# A two-helix minibinder against Kineococcus single-stranded DNA-binding protein

The starting design is a 66-residue minibinder, two helices joined by a short loop, set against the single-stranded DNA-binding protein of Kineococcus. Its first helix lies between the target's β-sheet and a target helix, while its second runs beside the target's C-terminal stretch. All structures and binding changes described here are computational predictions, not observations.

Target sequence: MNEIQVSVTGNVTTDVRHVVVNDTTPITSFRLASTLRRRDGEGRWYDAETTWFTVTCFRSLALNAARSLRKGQPVAVQGRLRVREYEVEGVRRWSLEIEAASVGHDLQYGVGDFQRVSKVERAEPAHREAADALAASFDEVPAAPGEPLPDPARVLVG

Starting design: SLEEIIEILTEILIEVVARLENLEMEAEERGDKSESVKRRIRSLRYMRRVLTEILKELKEELRRNQ

Structure prediction before any mutation:
């Protein structure tokens, strides 16, 4: 499947979640609401449609986002779109996720101070696509209670 | 090599944690208490624990071999 690149503006609707994996890789995520406003036939503005995204940031972008972004703030996000399908009570649900390449405050709505920080990024991980595919398989394997889950070590041999 | 195995498992753990954080955040936002979402969260939490433990052991093994 071809990658889908998106640019989205909207508001942060959750507190920003921040964790560090293996003491080495920061991850920051938050929910984003993007509301399309339109004019009706009489020239009045109304909120036409809201789309919700989950935005995920990695590495130095994650550190900077966790320090900079707060619930309620307007932002612009550019990155790779992932659509996750799942089922709740027999109804299909969709989660729209963006792996962010960049995130910034939307200055249409405010001002800020910029502080340059040193980059701490490492080279692109060589195994990202395989890791994403394997992680996706865990998301879809609800075992009966007590049943063991797939052994992740077996992926290393494939 | 042991170093390559550690790299691969680390990348897998990163993706598992990212998915878990996103699923938990979305479920809290929606007030979603469905069994299907709970099962997904349990599965991801289990994998996070297993991968974390495996990586701890492999990193100790790598350090001993240096």
């Amino acid at each position: 499947m071809n990658e889908i690149q998106v640019s989205v503006t909207g508001n942060v609707t959750t507190d920003v979640r921040h964790v560090v994996v293996n003491d080495t890789t920061p991850i920051t995520s938050f929910r984003l609401a993007s509301t399309l406003r339109r004019r009706d036939g009489e020239g009045r503005w109304y909120d036409a449609e809201t789309t919700w995204f989950t935005v995920t940031c990695f590495r130095s972008l994650a550190l900077n986002a966790a320090r900079s972004l707060r619930k309620g703030q307007p932002v612009a996000v550019q990155g790779r779109l992932r659509v996750r399908e799942y089922e709740v009570e027999g109804v299909r649900r969709w989660s729209l996720e963006i792996e962010a390449a960049s995130v910034g405050h939307d200055l249409q709505y405010g001002v800020g101070d910029f502080q340059r920080v040193s980059k701490v990024e490492r080279a692109e991980p060589a195994h990202r696509e395989a890791a994403d595919a394997l992680a996706a398989s865990f998301d879809e394997v609800p075992a009966a209670p007590g049943e063991p889950l797939p052994d992740p070590a077996r992926v290393l041999v494939g | 090599s042991l170093e390559e195995i550690i790299e691969i498992l680390t990348e897998i753990l990163i993706e598992v944690v990212a998915r878990l954080e996103n699923l938990e955040m979305e479920a809290e936002e929606r007030g979603d208490k469905s069994e299907s979402v709970k099962r997904r969260i349990r599965s991801l939490r289990y994998m996070r624990r297993v991968l974390t433990e495996i990586l701890k052991e492999l990193k100790e093994e790598l350090r001993r071999n240096q």

Each mutant is built on, and compared with, the working design, meaning the best one so far.

## The far end of the first helix and the loop

The first mutant, E28F/L55R, is expected to hurt binding badly. Binder Glu28 forms a salt bridge with target Arg17, which phenylalanine cannot do, while binder Leu55 only grazes target Asn22. The mutant cannot be placed reliably on the target, so its contacts are unknown. Either the lost charge pair or a disturbance of the second helix could be responsible.

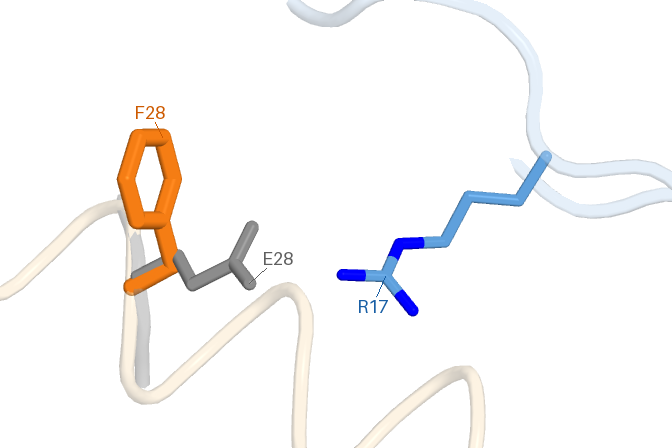
E28F beside target Arg17, with the mutant overlaid on the earlier pose, the old side chain in gray, the new in orange and the target residue in blue. In every panel, a dashed line is a polar contact in that particular model; the text counts only contacts that most of the models share.

With E29W/M47I, the modelled interface holds about level. Binder Glu29 hydrogen-bonds to target Thr13 and pairs with Arg31; tryptophan gives up those bonds and lies against target Thr14, Arg31 and Trp52. Binder Ile47 keeps the methionine's contact with target Phe138 but not with Pro152. New packing may offset the losses, though the pair cannot be separated.

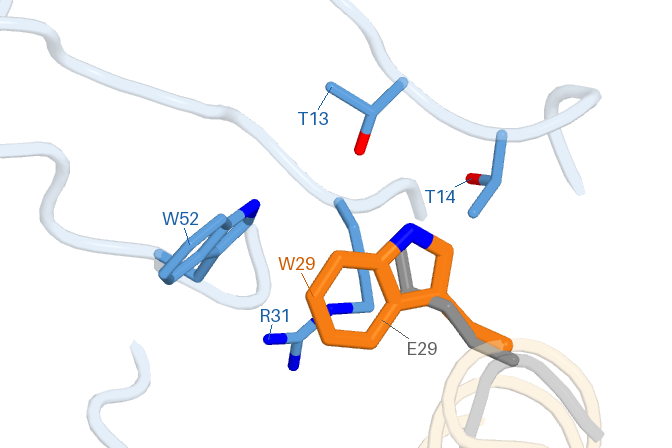
E29W among target Thr13, Thr14, Arg31 and Trp52.

S34T makes little predicted difference. In the binder's loop, threonine's extra methyl turns a glancing approach to target Val88 and Glu89 into real packing. Elsewhere, binder Glu11 loses its salt bridge to target Arg59.

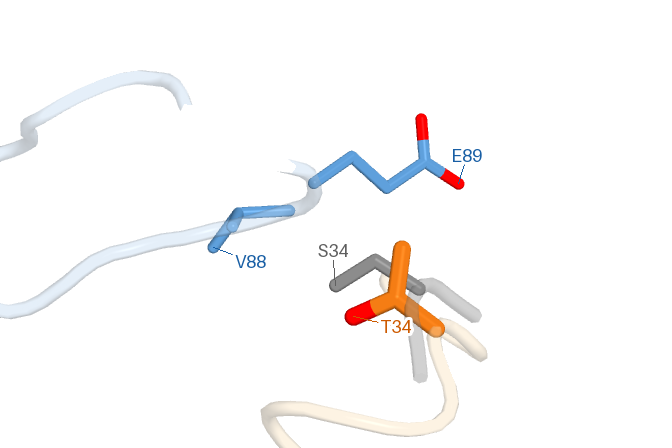
S34T next to target Val88 and Glu89.

## Between the target's helix, sheet and tail

E15A is expected neither to help nor to hurt. Binder Glu15, in the first helix, rests on target Ala131 and Asp132, putting two negative charges close together. Alanine removes that pairing and keeps the Ala131 contact. However, the salt bridge from binder Arg19 to target Asp132 also goes, along with some second-helix packing, which may cancel any relief.

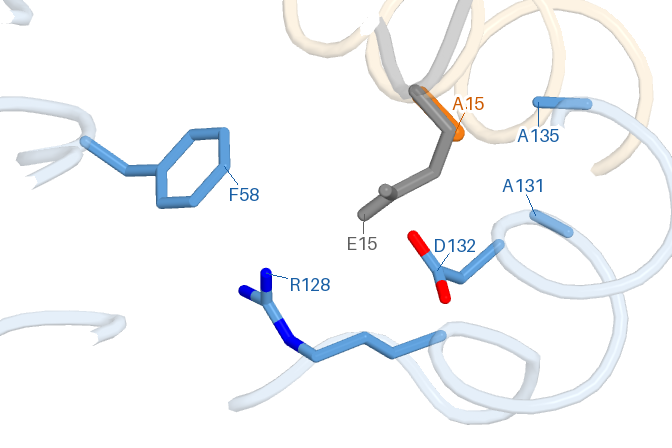
E15A with target Arg128, Ala131, Asp132 and Ala135.

D32F/M47F leaves the modelled interface about as good as before. In the loop, binder Asp32 trades its salt bridge with target Arg93 for aromatic packing against Tyr86 and Val88. On the second helix, binder Phe47 meets target Val141 and Leu149 instead of Phe138 and Pro152. The two rings seem to exchange contacts without net benefit.

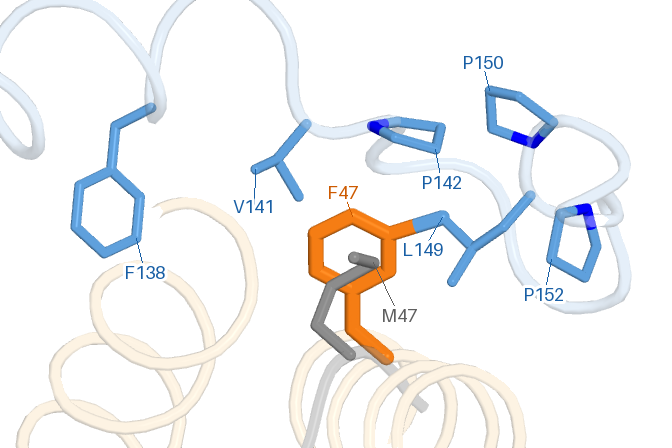
M47F amid target Phe138, Val141, Leu149 and Pro152.

With V17Y/A18W, the modelled interface deteriorates sharply. Both binder positions face the sheet, Val17 against target Val21 and Ile27, and Ala18 against target Ile27 and Phe58. Neither replacement retains Ile27: the tyrosine lies on target Val19 and Val21, and the tryptophan hydrogen-bonds to target Thr56 and reaches Phe58, Arg82 and Glu99. Binder Asn22 also loses its hydrogen bond to target Ser29. Despite the new contacts, this much bulk probably disturbs the seating of the helix.

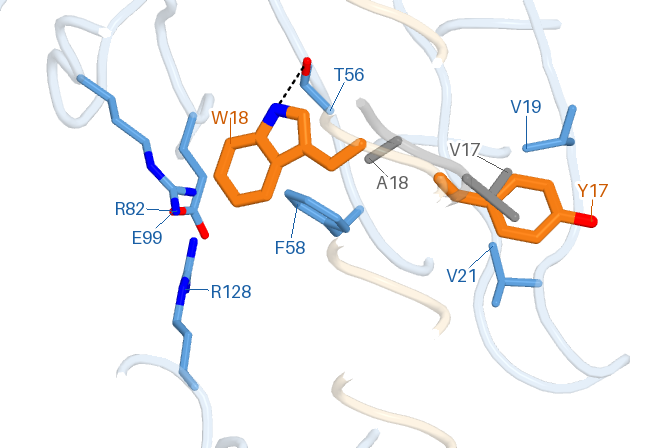
V17Y and A18W against target Val19, Val21, Thr56, Phe58, Arg82 and Glu99.

I14M/K59F is expected to hurt a great deal. Binder Ile14 sits among target Val21, Thr25 and Phe58, whereas binder Lys59, late in the second helix, scarcely reaches target Asn22. No dependable bound arrangement emerges, so contacts cannot say which change is at fault. The starting sequence remains the working design.

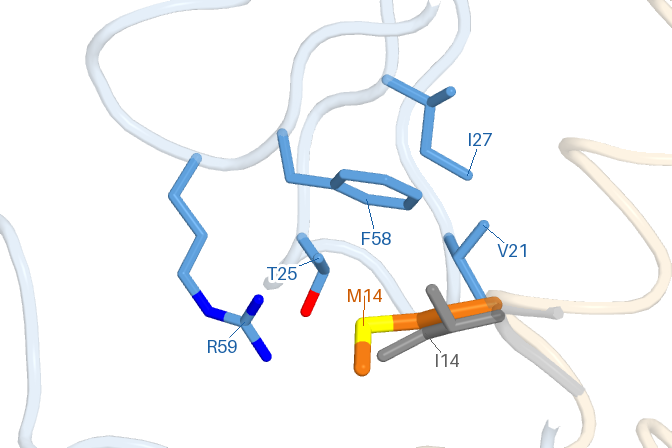
I14M overlaid on the earlier pose, near target Val21, Thr25, Ile27 and Phe58.

With M47A, the modelled interface improves. Binder Met47 spans target Phe138 and Pro152, while alanine touches only Phe138. New hydrogen bonds to the target backbone appear, from binder Arg39 to Glu147 and from binder Glu11 to Ala126 and His127. In exchange, Glu11 leaves target Arg59, and binder Tyr46 and Leu51 lose their contacts with target Leu149 and Pro152, respectively. A small, helix-favoring side chain may let the target's tail settle more comfortably, which would fit the lack of gain from the pairs containing isoleucine or phenylalanine here. M47A is carried forward.

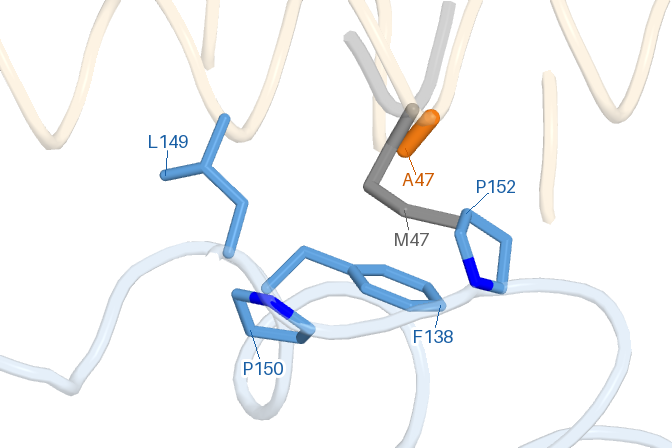
M47A with target Phe138, Leu149, Pro150 and Pro152.

## The start of the second helix and the middle of the first

On this new background, S36Q has no appreciable predicted effect. Binder Ser36 hydrogen-bonds to the backbone of target Glu87, and the longer glutamine merely brushes that region. Binder Arg39 gains a hydrogen bond to the backbone of target Pro142, perhaps compensating.

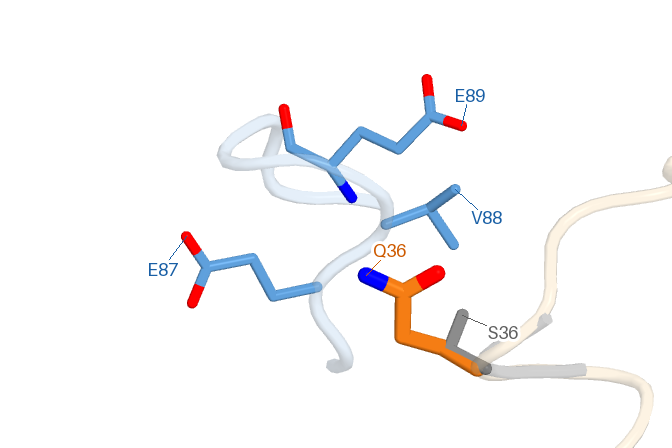
S36Q beside target Glu87, Val88 and Glu89.

V17I is expected to hurt severely. Binder Val17 contacts both Val21 and Ile27 on the target sheet, but isoleucine keeps only Val21. Hydrogen bonds from binder Glu26 to target Thr54 and from binder Arg39 to target Glu147 disappear too. One added methylene apparently exceeds what this site accommodates, consistent with the earlier pair that put tyrosine here.

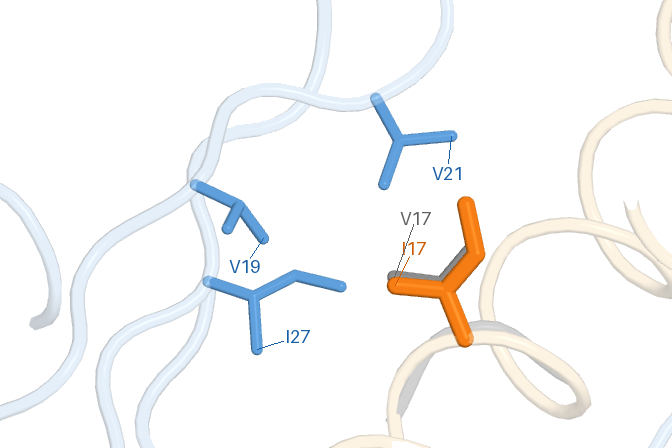
V17I facing target Val19, Val21 and Ile27.

E15A, now in the presence of Ala47, again leaves the modelled interface no better or worse. In this working design, binder Glu15 forms a salt bridge with target Arg82 while still lying near target Asp132, so alanine removes an attraction together with a repulsion. Binder Glu11 also swaps its backbone hydrogen bonds for its former bridge to target Arg59. The glutamate stays.

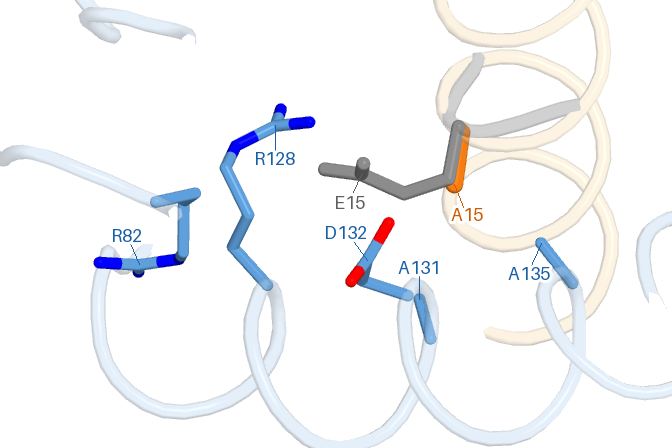
E15A with target Arg82, Ala131 and Asp132.

I14S/E21I is expected to help. Binder Ser14 largely withdraws from the target patch of Val21, Thr25 and Phe58 that isoleucine covered. Binder Glu21 had paired with target Arg17 and touched Val19, whereas Ile21 rests on target Ser29. The bridge from binder Glu24 to target Arg17 is lost as well. These contacts, mostly losses, do not readily explain the gain. A nonpolar residue may suit the sheet at position 21, or a smaller one may ease the fit at 14, but neither is tested alone. Both join the working design.

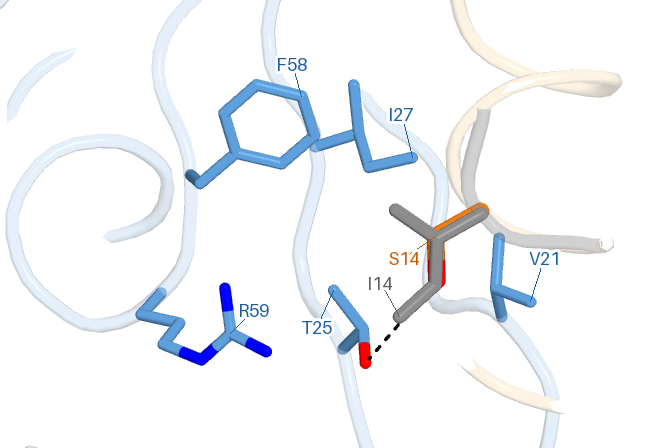
I14S near target Val21, Thr25, Ile27 and Phe58.

## The loop, its neighbors and the sheet face

With I5T/S34T, predicted binding is essentially unchanged. Binder position 5, near the N-terminus, has no persistent target contact in this background as either isoleucine or threonine. Binder Thr34 again settles against target Val88 and Glu89, and binder Glu24 regains target Arg17, while binder Arg39 slips off target Leu149.

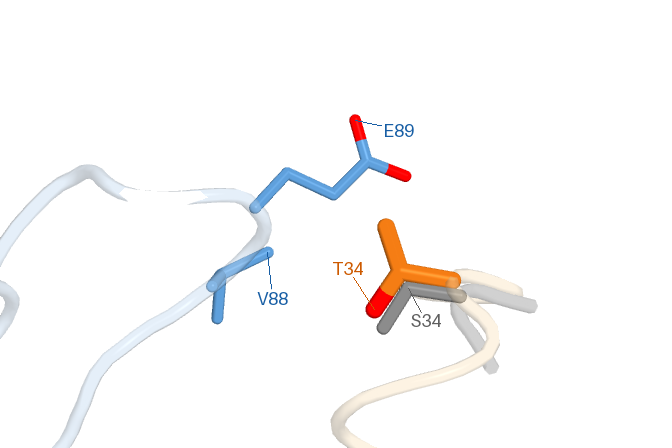
S34T alongside target Val88 and Glu89.

The modelled interface also holds steady for A18V/S34T. Binder Ala18 now touches only target Ile27, and valine extends that to Thr56 and Phe58. Binder Thr34 packs as before, but binder Asp32 loses its bridge to target Arg93, while binder Glu15 and Glu24 gain bridges to target Arg128 and Arg17. Position 18 seems to have room for a modest increase in size, without a clear reward.

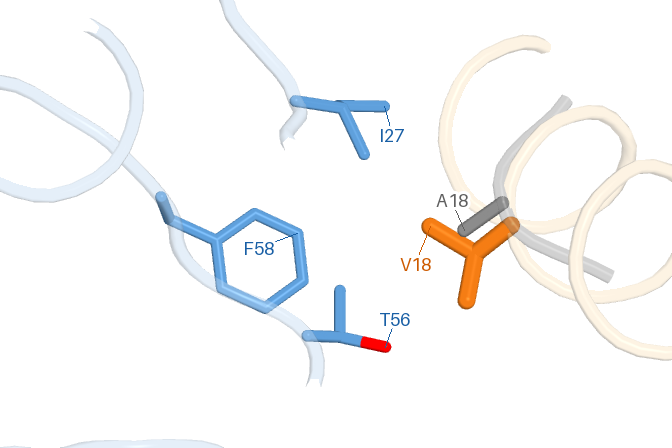
A18V against target Ile27, Thr56 and Phe58.

S34T/S36Q is expected to be about neutral. Binder Thr34 leans on target Val88, and binder Gln36 exchanges the serine's hydrogen bond to target Glu87 for contact with Ala143. The region around the loop appears to accept several roughly equivalent arrangements.

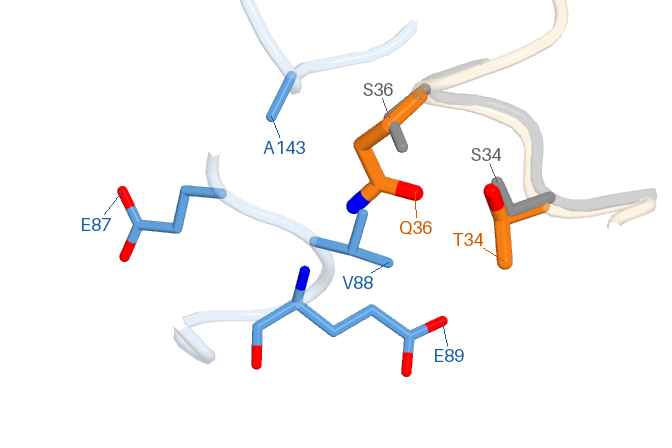
S34T and S36Q with target Glu87, Val88, Glu89 and Ala143.

S36Q alone likewise leaves the modelled interface level. Glutamine again moves from target Glu87 to Ala143. Binder Arg30 gains a hydrogen bond to the backbone of target Trp94, while binder Arg19 and Arg40 lose packing against target Arg84 and Tyr86. The change is not kept.

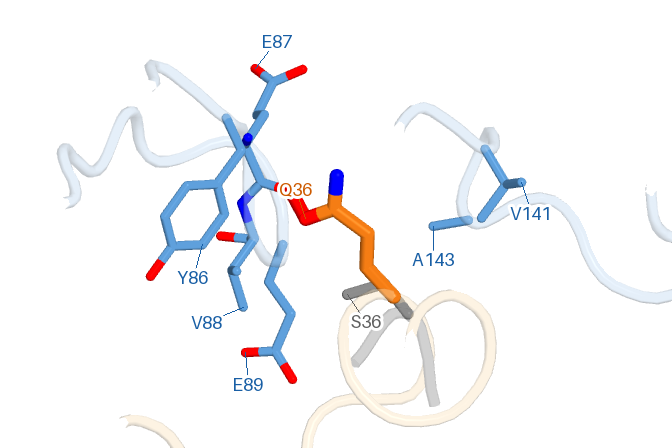
S36Q among target Tyr86, Glu87, Val141 and Ala143.

## What the target's surface asks of a binder

The best design overall carries I14S/E21I/M47A. It is predicted to bind better than the start, and its interface is modelled with confidence.

Final design: SLEEIIEILTEILSEVVARLINLEMEAEERGDKSESVKRRIRSLRYARRVLTEILKELKEELRRNQ

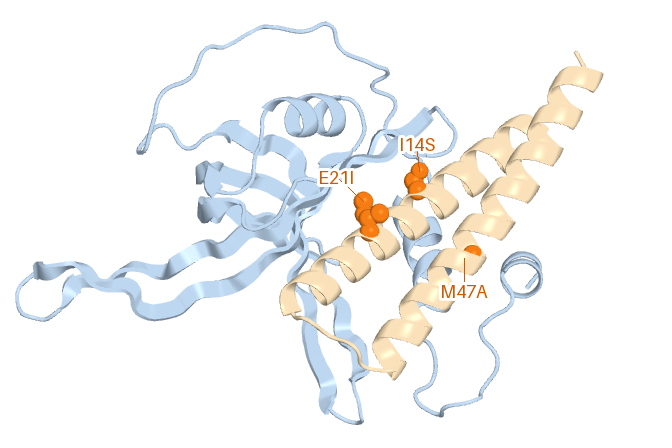
The whole final complex, with the target in pale blue, the binder in pale orange and the side chains changed by I14S/E21I/M47A as orange spheres.

The predictions favor compact side chains where the first helix crosses the target's sheet. Binder position 17 does best with valine against target Val21 and Ile27, and position 18 takes alanine or valine. Serine at 14 with isoleucine at 21 is favored as a pair. Toward the target's helix, binder Ile12 and Val16 supply nonpolar packing, and Val16 joins binder Leu44 and Ala47 around target Phe138. Alanine at 47 is the only change expected to help that is also tested alone.

Polar contacts surround this core in the model, although most are not probed individually. Binder Arg19 pairs with target Asp132 and Asp139, and binder Asn22 hydrogen-bonds to target Ser29 and Thr56. Binder Glu26 and Glu29 meet target Arg31, and binder Glu28 meets target Arg17.

The predictions argue against enlarging position 17, even to isoleucine, and against the pairs V17Y/A18W, E28F/L55R and I14M/K59F. They are largely indifferent to the changes tried at binder positions 15, 34 and 36. Overall, they favor a close fit of modest side chains against the sheet and Phe138 over adding bulk to reach more of the target.